# Mutational analysis of a minibinder against a TauD/TfdA-like protein

The target is a TauD/TfdA-like domain-containing protein from Streptosporangiales.

Target sequence: MKDELAVCGFAIMDDEVVPEIAGRWGSPQAIISRERDDSWSLSGTYGLKAFPWHTEGAISSRPPRWIVLRALSIPQTTHTELLDPDPPLLAGLRRTVLRAVDRAGRVRHLPAALPKGGRWRIRWDPRTCVPQIGLSLEEVDARAPTATIEWREGRVAILDNARLLHRRPAVPAGRVLERTYVWSE

Starting binder sequence: MDIEEKLDKFLDKLVKAYKELEEEIKKGGGSKKSPKLQALKQIILILILAFAEFYFDDDDDDDDED

Co-folded model of the target and the binder:
């Protein structure tokens, strides 16, 4: 499991085993696919339609390192797509400046890729972070997934949120994933 | 105004300047026709990336990202 995370940036486990990853664990949160609304969230913005490529916590100074997802209810076949940037995409992200607007309306300019501990920490979220310099939204939207998580009830996945972007296609209402954030110390 | 707000405004001005140089280079027929402007644009990008993230723990609530 640790080797898979280091090599691929994600790991998949069945039988609802919760991995022991070092860090500060947030509270589990049920993410129910639903129609869009006014909430400050991806589901509020996109509803049951496809999500774009993104990372969690893109406007935060300290995004979560790991996203743990557990499939609680999968009434129809669905999946999550992953994008592990290749060297050209990563080079583009390293030259990208985002204009981020938080809930209070504060504007900041943030790098899409920040060097940290011998690696790069990626941030990307078209909802709140608009590229001003470097890669465009269209250039990233056009990228094909490098891996796919096929969901079934009881499946658990861990994503390296500093390395991978993720997205989902359009889904029916009532799909439930439990999401837990893990921040590195 | 605190240092973080001053940095935010400074970076906004640098990004604006970058975009203005980019437009001037485009009007002048591209980077090969405007090498001094291209060099200045790249220097500004280096400055932006060097200062783009001011590290502090942002404990403000991040709302649900479901």

All structures and outcomes below are computed predictions, plausible but untested by experiment.

1. The first candidate mutates the binder with p.Asp8Arg + p.Phe56Tyr + p.Asp64Leu + p.Asp66Asn. Asp8 forms a salt bridge with target Arg106, while the other three only graze the target. Predicted affinity is essentially unchanged, so the starting design remains the running best. In a shifted pose, Tyr56 hydrogen-bonds to the target backbone from Ile59 to Ser61, and Leu64 meets target Pro64, Tyr181 and Trp183. These additions may offset the lost salt bridge.

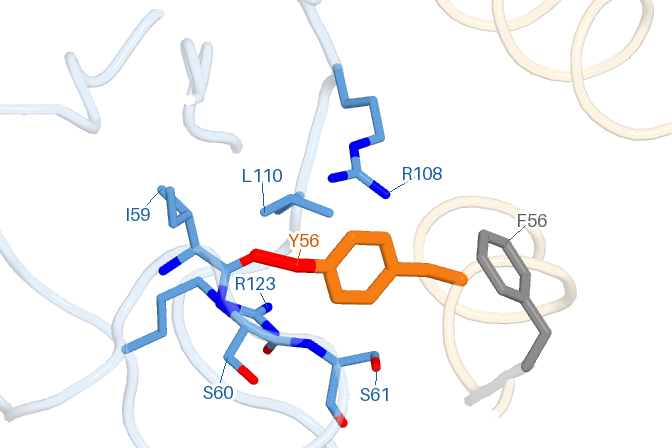
Close-up of p.Phe56Tyr, with the old binder laid onto the new pose, showing the old side chain in gray, the new in orange, and target residues including Ser61, Arg108 and Leu110 in blue. Here and below, any dashes link polar atoms that lie close in one sampled model; only those that persist from model to model count as bonds in the text.

2. Next comes p.Asp12Asn + p.Val15Arg + p.Ala52Ile + p.Glu53Thr. Asp12 and Val15 rest on target His109, Val15 also on Ile133, and Ala52 on Leu110 and Pro111. Glu53 touches target Leu114 and pairs with Arg121 and Arg123. The combination is predicted to weaken binding and is discarded. No reliable pose emerges, though a long, charged arginine may fit poorly beside target Ile133.

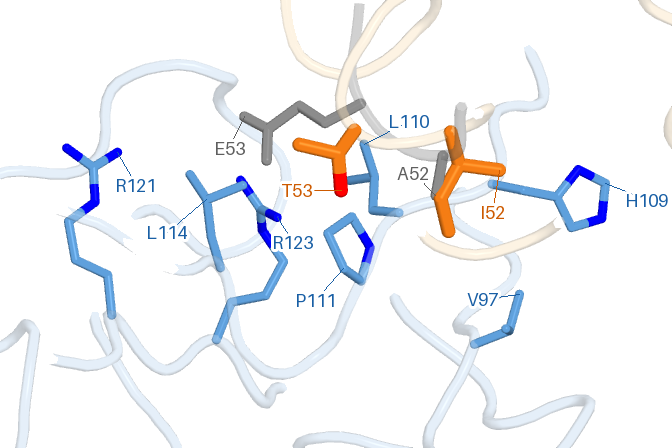
Close-up of p.Ala52Ile + p.Glu53Thr with target Leu110, Pro111, Leu114, Arg121 and Arg123.

3. In p.Glu4Tyr + p.Val15Trp, aromatic rings replace a glutamate that brushes target Arg106 and the valine against target His109 and Ile133. The result is a large predicted loss, and neither mutation is kept. The model cannot place the binder with confidence. Tryptophan may be too bulky here, but Tyr4 could also be responsible.

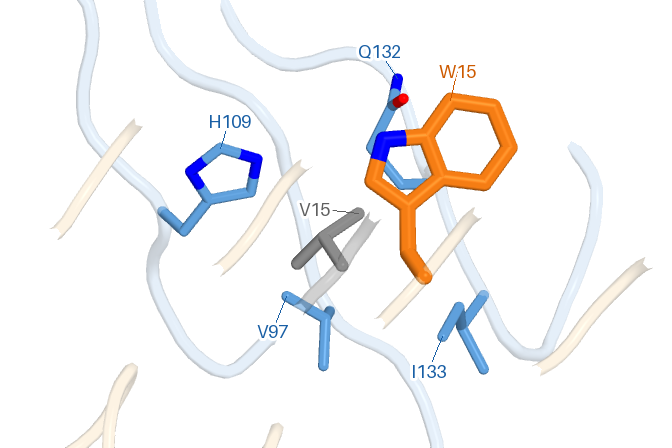
Close-up of p.Val15Trp with target Val97, His109, Gln132 and Ile133.

4. Candidate p.Phe56Gln + p.Asp57Tyr alters the second helix, where Phe56 grazes target Ser61, Arg106 and Arg108, and Asp57 has no stable partner. It comes out level in the prediction and is not retained. The pose shifts, with Gln56 touching target Leu114 and hydrogen-bonding to Arg123, while Tyr57 finds no partner. The loosely engaged phenylalanine appears replaceable at this stage.

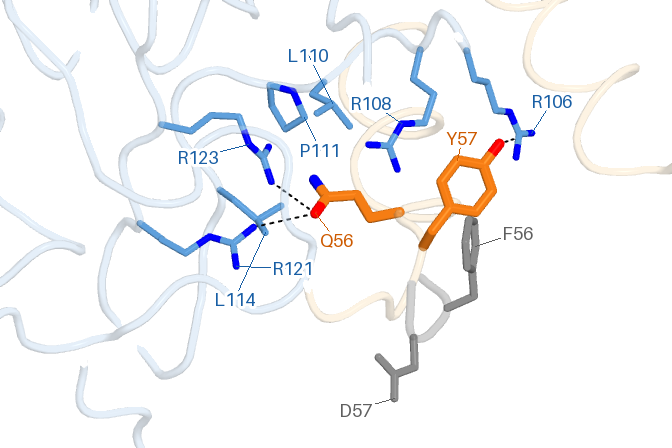
Close-up of p.Phe56Gln + p.Asp57Tyr, old binder laid onto the new pose, with target Leu114 and Arg123.

5. The pair p.Leu11Tyr + p.Glu65Arg changes two lightly engaged residues, Leu11 near target His109 and Glu65 near target Leu42, Glu56 and Arg179. It is predicted to diminish binding sharply and is dropped. The placement becomes uncertain, and the slight original contacts do not explain the loss.

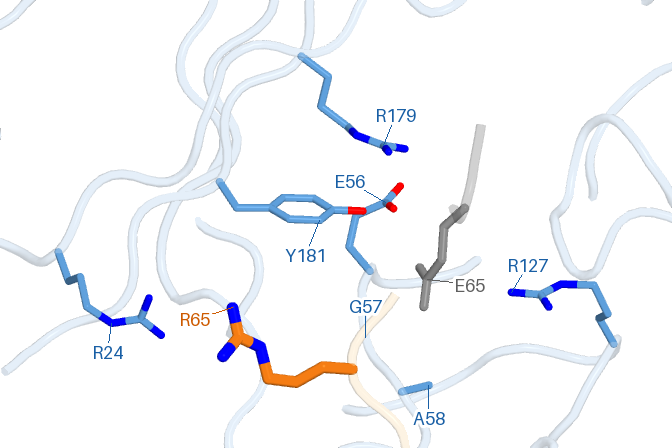
Close-up of p.Glu65Arg, variant laid onto the earlier pose, with target Arg24, Glu56 and Arg179.

6. With p.Glu4Leu + p.Tyr55Leu + p.Asp63Asn, the replaced residues only skim target Arg106, Ser61 and Trp40, respectively. Predicted affinity holds steady, as does the running best. In the shifted pose, neither new leucine makes lasting contact, Asn63 brushes target Tyr181, and binder Leu11 settles against target His109. The original side chains probably contribute little.

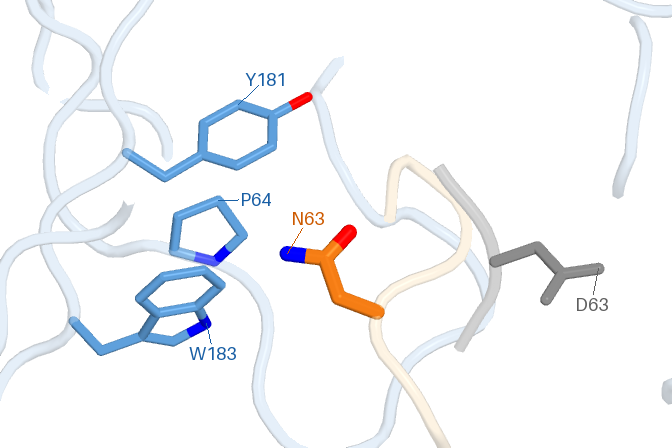
Close-up of p.Asp63Asn, old binder laid onto the new pose, with target Pro64, Tyr181 and Trp183.

7. Candidate p.Glu4Tyr + p.Tyr18Asn + p.Ile48Leu involves the glutamate near target Arg106, the tyrosine on target Ile133 and the isoleucine on target Val97. It falls far behind in the prediction and is set aside. No dependable pose is found. A small, polar asparagine may leave Ile133 uncovered, although Tyr4 is also common to this loss and that of candidate 3.

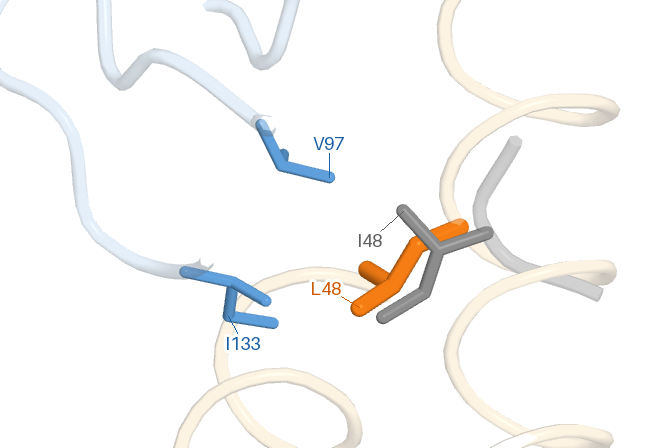
Close-up of p.Ile48Leu with target Val97 and Ile133.

8. In p.Leu49Lys + p.Glu53Gln + p.Tyr55Phe, Leu49 starts at the edge of target Arg94 to Val97, Glu53 pairs with target Arg121 and Arg123, and Tyr55 grazes target Ser61. Predicted affinity decreases, and the starting design stays. With the pose unresolved, possible causes include a positive charge near target Arg94 and Arg95, and salt bridges removed without compensating packing.

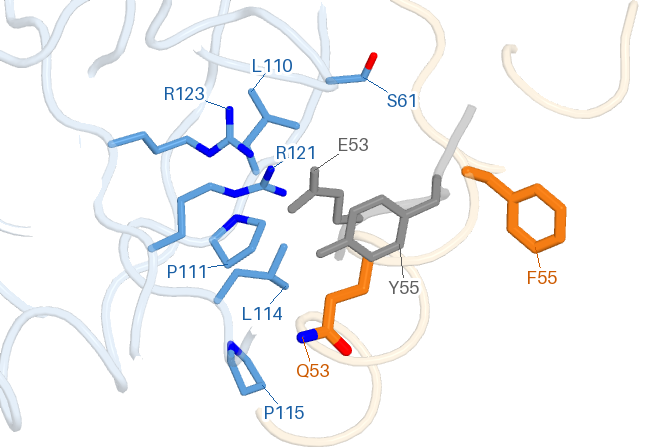
Close-up of p.Glu53Gln + p.Tyr55Phe with target Ser61, Leu114, Arg121 and Arg123.

9. Candidate p.Phe51Ile + p.Glu53Ile + p.Asp57Asn replaces the same salt-bridging glutamate and two residues without steady contacts. It is predicted to strengthen binding and becomes the running best. The pose shifts: Ile53 lies against target Pro111, Leu114 and Pro115, Asn57 brushes Leu114, and Ile51 remains unengaged. Binder Glu4, Leu11 and Leu49 gain contacts with target Arg106, His109 and Val97, respectively. Nonpolar packing at position 53 plausibly outweighs the lost salt bridges, though no mutation is isolated.

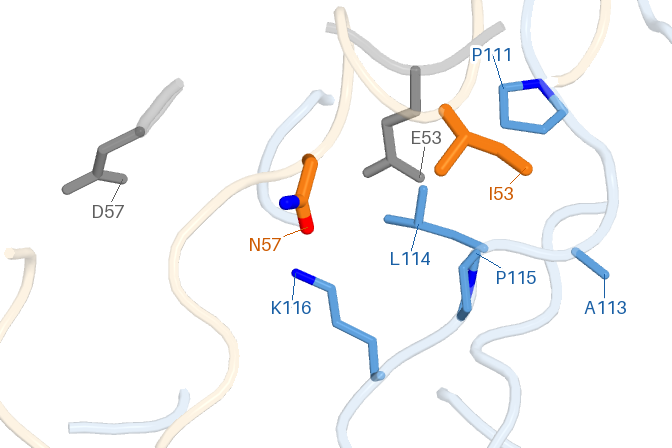
Close-up of p.Glu53Ile + p.Asp57Asn, old binder laid onto the new pose, with target Pro111, Leu114 and Pro115.

10. On this background, p.Ile46Asp + p.Asp59Leu + p.Glu65Asp changes two unengaged residues and a glutamate that skims target Glu185. No appreciable change in binding is predicted, and candidate 9 stands. The new side chains are similarly peripheral. As the pose moves, binder Glu4 releases target Arg106 and binder Asp12 trades packing for a hydrogen bond with target His109, apparently at little net cost.

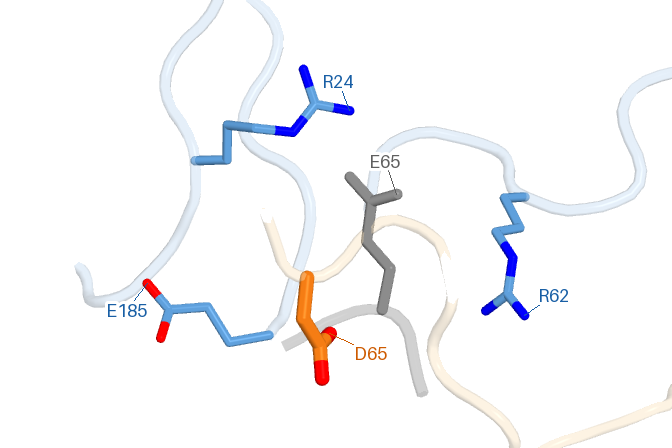
Close-up of p.Glu65Asp with target Arg24, Arg62 and Glu185.

11. Next is p.Glu4Asp + p.Leu49Lys + p.Asp59Asn + p.Asp62Glu. Glu4 holds target Arg106 through a salt bridge and a backbone hydrogen bond, Leu49 covers target Val97, Asp59 is free, and Asp62 grazes target Glu185. A large predicted loss rules the set out. The pose shifts, Asp4 loses Arg106, Lys49 hydrogen-bonds to the backbone of target Arg94, and binder Ile53 leaves target Pro111. Since candidate 10 tolerates releasing Arg106, lost nonpolar packing is the likelier cause.

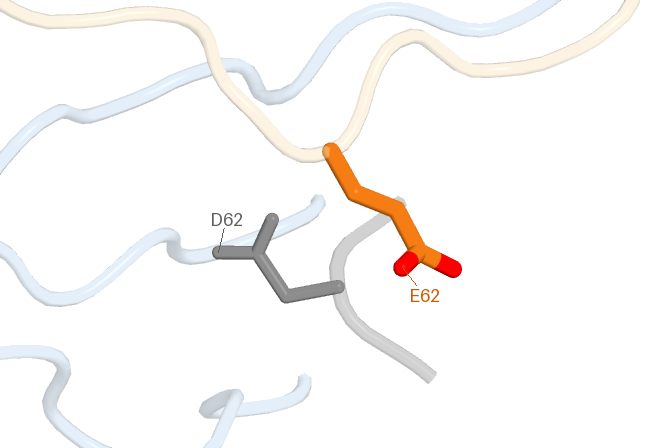
Close-up of p.Asp62Glu, old binder laid onto the new pose, with no target residue near enough to draw.

12. In p.Ala39Lys + p.Ala52Leu, the first alanine has no stable contact and the second touches target Pro111. Predicted affinity increases, making this the running best. Leu52 reaches target Val97, His109, Leu110 and Pro111, and binder Phe56 now rests on target Pro111 and Leu114. Binder Glu4 loses target Arg106, and binder Val15 loses target His109. Because Lys39 remains unengaged, fuller packing by leucine is the probable explanation.

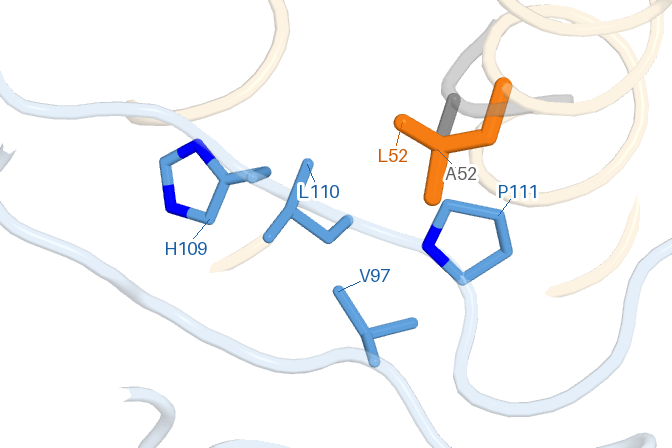
Close-up of p.Ala52Leu with target Val97, His109, Leu110 and Pro111.

13. The pair p.Asp61Ala + p.Asp66Asn removes two charges from the binder's acidic end. Asp61 touches target Lys116 and pairs with Arg62 and Arg121, while Asp66 pairs with target Arg119. The prediction is about even, leaving candidate 12 in place. Neither replacement keeps a steady contact, and binder Asp63 loses target Arg65 and Ser184. These interactions may be worth little because exposed charges are already well solvated.

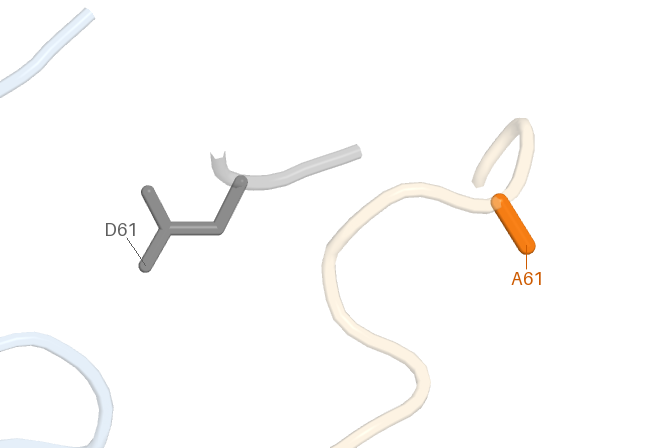
Close-up of p.Asp61Ala, old binder laid onto the new pose, with no target residue within drawing range.

14. Candidate p.Asp61Ala + p.Asp62Asn + p.Asp63Gly + p.Asp64Leu neutralizes four consecutive aspartates. Asp61 has the contacts just described, Asp62 shares a backbone hydrogen bond with target Glu185, Asp63 engages target Arg65, Arg121 and Ser184, and Asp64 is free. Predicted binding is much the same, and the set is not adopted. Only light touches and a backbone hydrogen bond from Gly63 to Ser184 remain, again suggesting that these charges are dispensable.

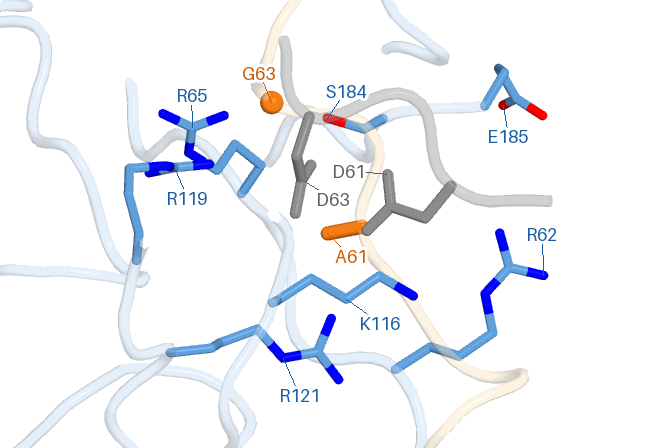
Close-up of p.Asp63Gly + p.Asp61Ala with target Arg62, Arg65, Lys116, Arg121 and Ser184.

15. With p.Asp12His + p.Val15His + p.Asp61Glu, the affected contacts are Asp12 on target His109, Val15 on target Ile133, and Asp61 on target Arg62, Lys116 and Arg121. The candidate is predicted to weaken binding greatly and is rejected. In a different pose, His12 disengages, His15 meets His109 instead of Ile133, and Glu61 skims target Ile59 and Ser60. Position 61 tolerates alanine, which points suspicion toward the histidines.

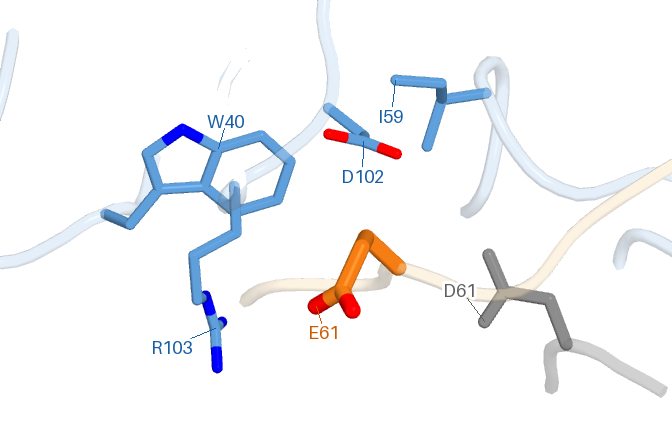
Close-up of p.Asp61Glu, old binder laid onto the new pose, with target Trp40, Ile59, Asp102 and Arg103.

16. In p.Asp8Gln + p.Val15Ile, the aspartate grazes the target strand from Arg106 to His109 and the valine touches target Ile133. There is neither a predicted gain nor a loss, and candidate 12 continues. Gln8 lies on target Arg108 and hydrogen-bonds to His109, and Ile15 spans His109 and Ile133. Binder Leu11 and Asp12 lose His109, perhaps cancelling these additions. Isoleucine may be tolerated because it preserves valine's branched, nonpolar character.

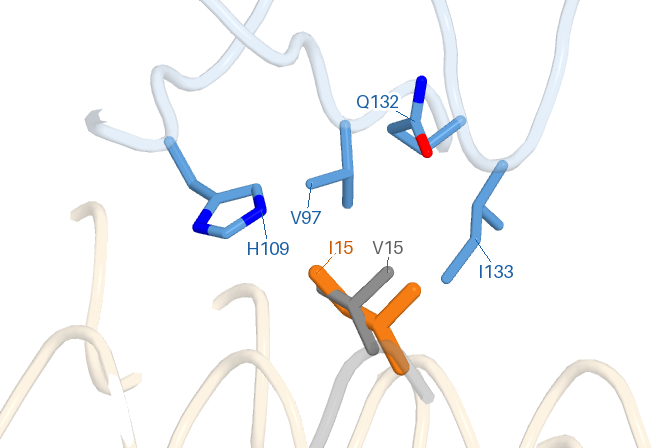
Close-up of p.Val15Ile with target Val97, His109, Gln132 and Ile133.

17. Candidate p.Asp8Arg + p.Lys19Leu + p.Phe56Tyr + p.Asp66Asn alters the aspartate beside that strand, a lysine hydrogen-bonded to target Gln132, the phenylalanine on target Ser61, Leu110, Pro111 and Leu114, and the aspartate paired with target Arg119. It is predicted to boost binding and becomes the running best. Tyr56 keeps the ring's packing and adds hydrogen bonds to target Arg108 and the His109 backbone. Arg8 lies against target Arg106 despite their like charges and hydrogen-bonds to the Val107 backbone. Leu19 rests on Gln132, and Asn66 disengages. Three of these mutations also occur in candidate 1, which shows no predicted gain, so the difference may lie in Leu19, the absence of Leu64, or a ring now better seated for hydrogen bonding.

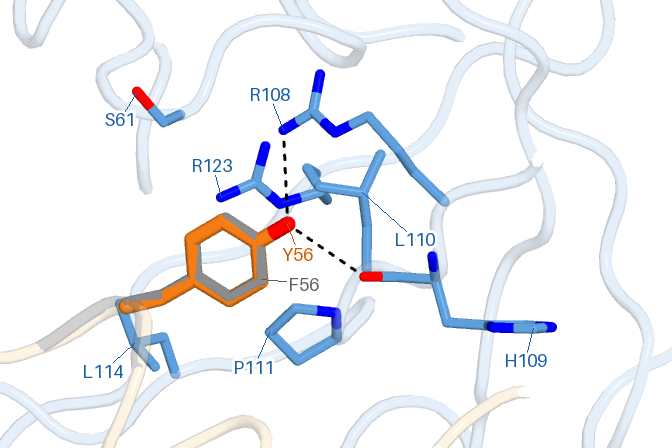
Close-up of p.Phe56Tyr with target Ser61, Arg108, His109, Leu110, Pro111 and Leu114.

Candidate 17, which carries forward the mutations of candidates 9 and 12, is the overall best. It comes out far ahead of the starting design in the prediction, with a confidently modelled interface.

Final binder sequence: MDIEEKLRKFLDKLVKAYLELEEEIKKGGGSKKSPKLQKLKQIILILILAILIFYYNDDDDDDDEN

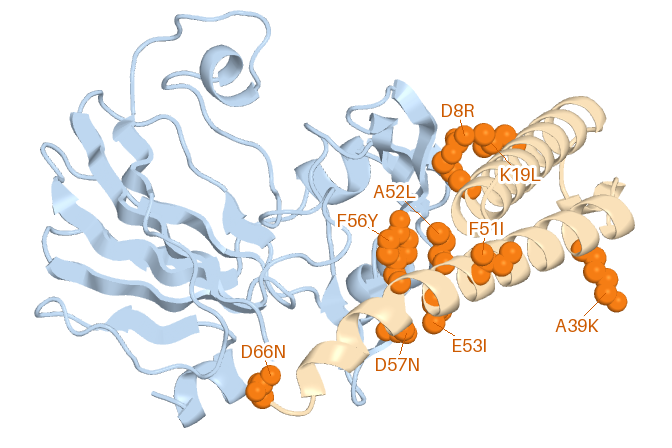
The final complex, with the target in pale blue, the binder in pale orange, and side chains that differ from the start as orange spheres.

The predictions favor nonpolar coverage of target Val97, His109 to Pro111, Leu114, Pro115 and Ile133. On the binder's second helix, this means aliphatic side chains at 45, 48 and 49, leucine at 52, isoleucine at 53, and tyrosine at 56, which combines packing with hydrogen bonding. On the first helix, they favor valine or isoleucine at 15, tyrosine at 18 and leucine at 19 beside target Gln132 and Ile133, with Asp12 retained on target His109. At position 8, a long polar side chain can reach the target strand's backbone.

The predictions disfavor combinations containing arginine, tryptophan or histidine at 15, lysine at 49, tyrosine at 4 or 11, or asparagine at 18, although none is tested alone. Salt bridges from the binder's acidic end appear to matter much less than close packing by its helices.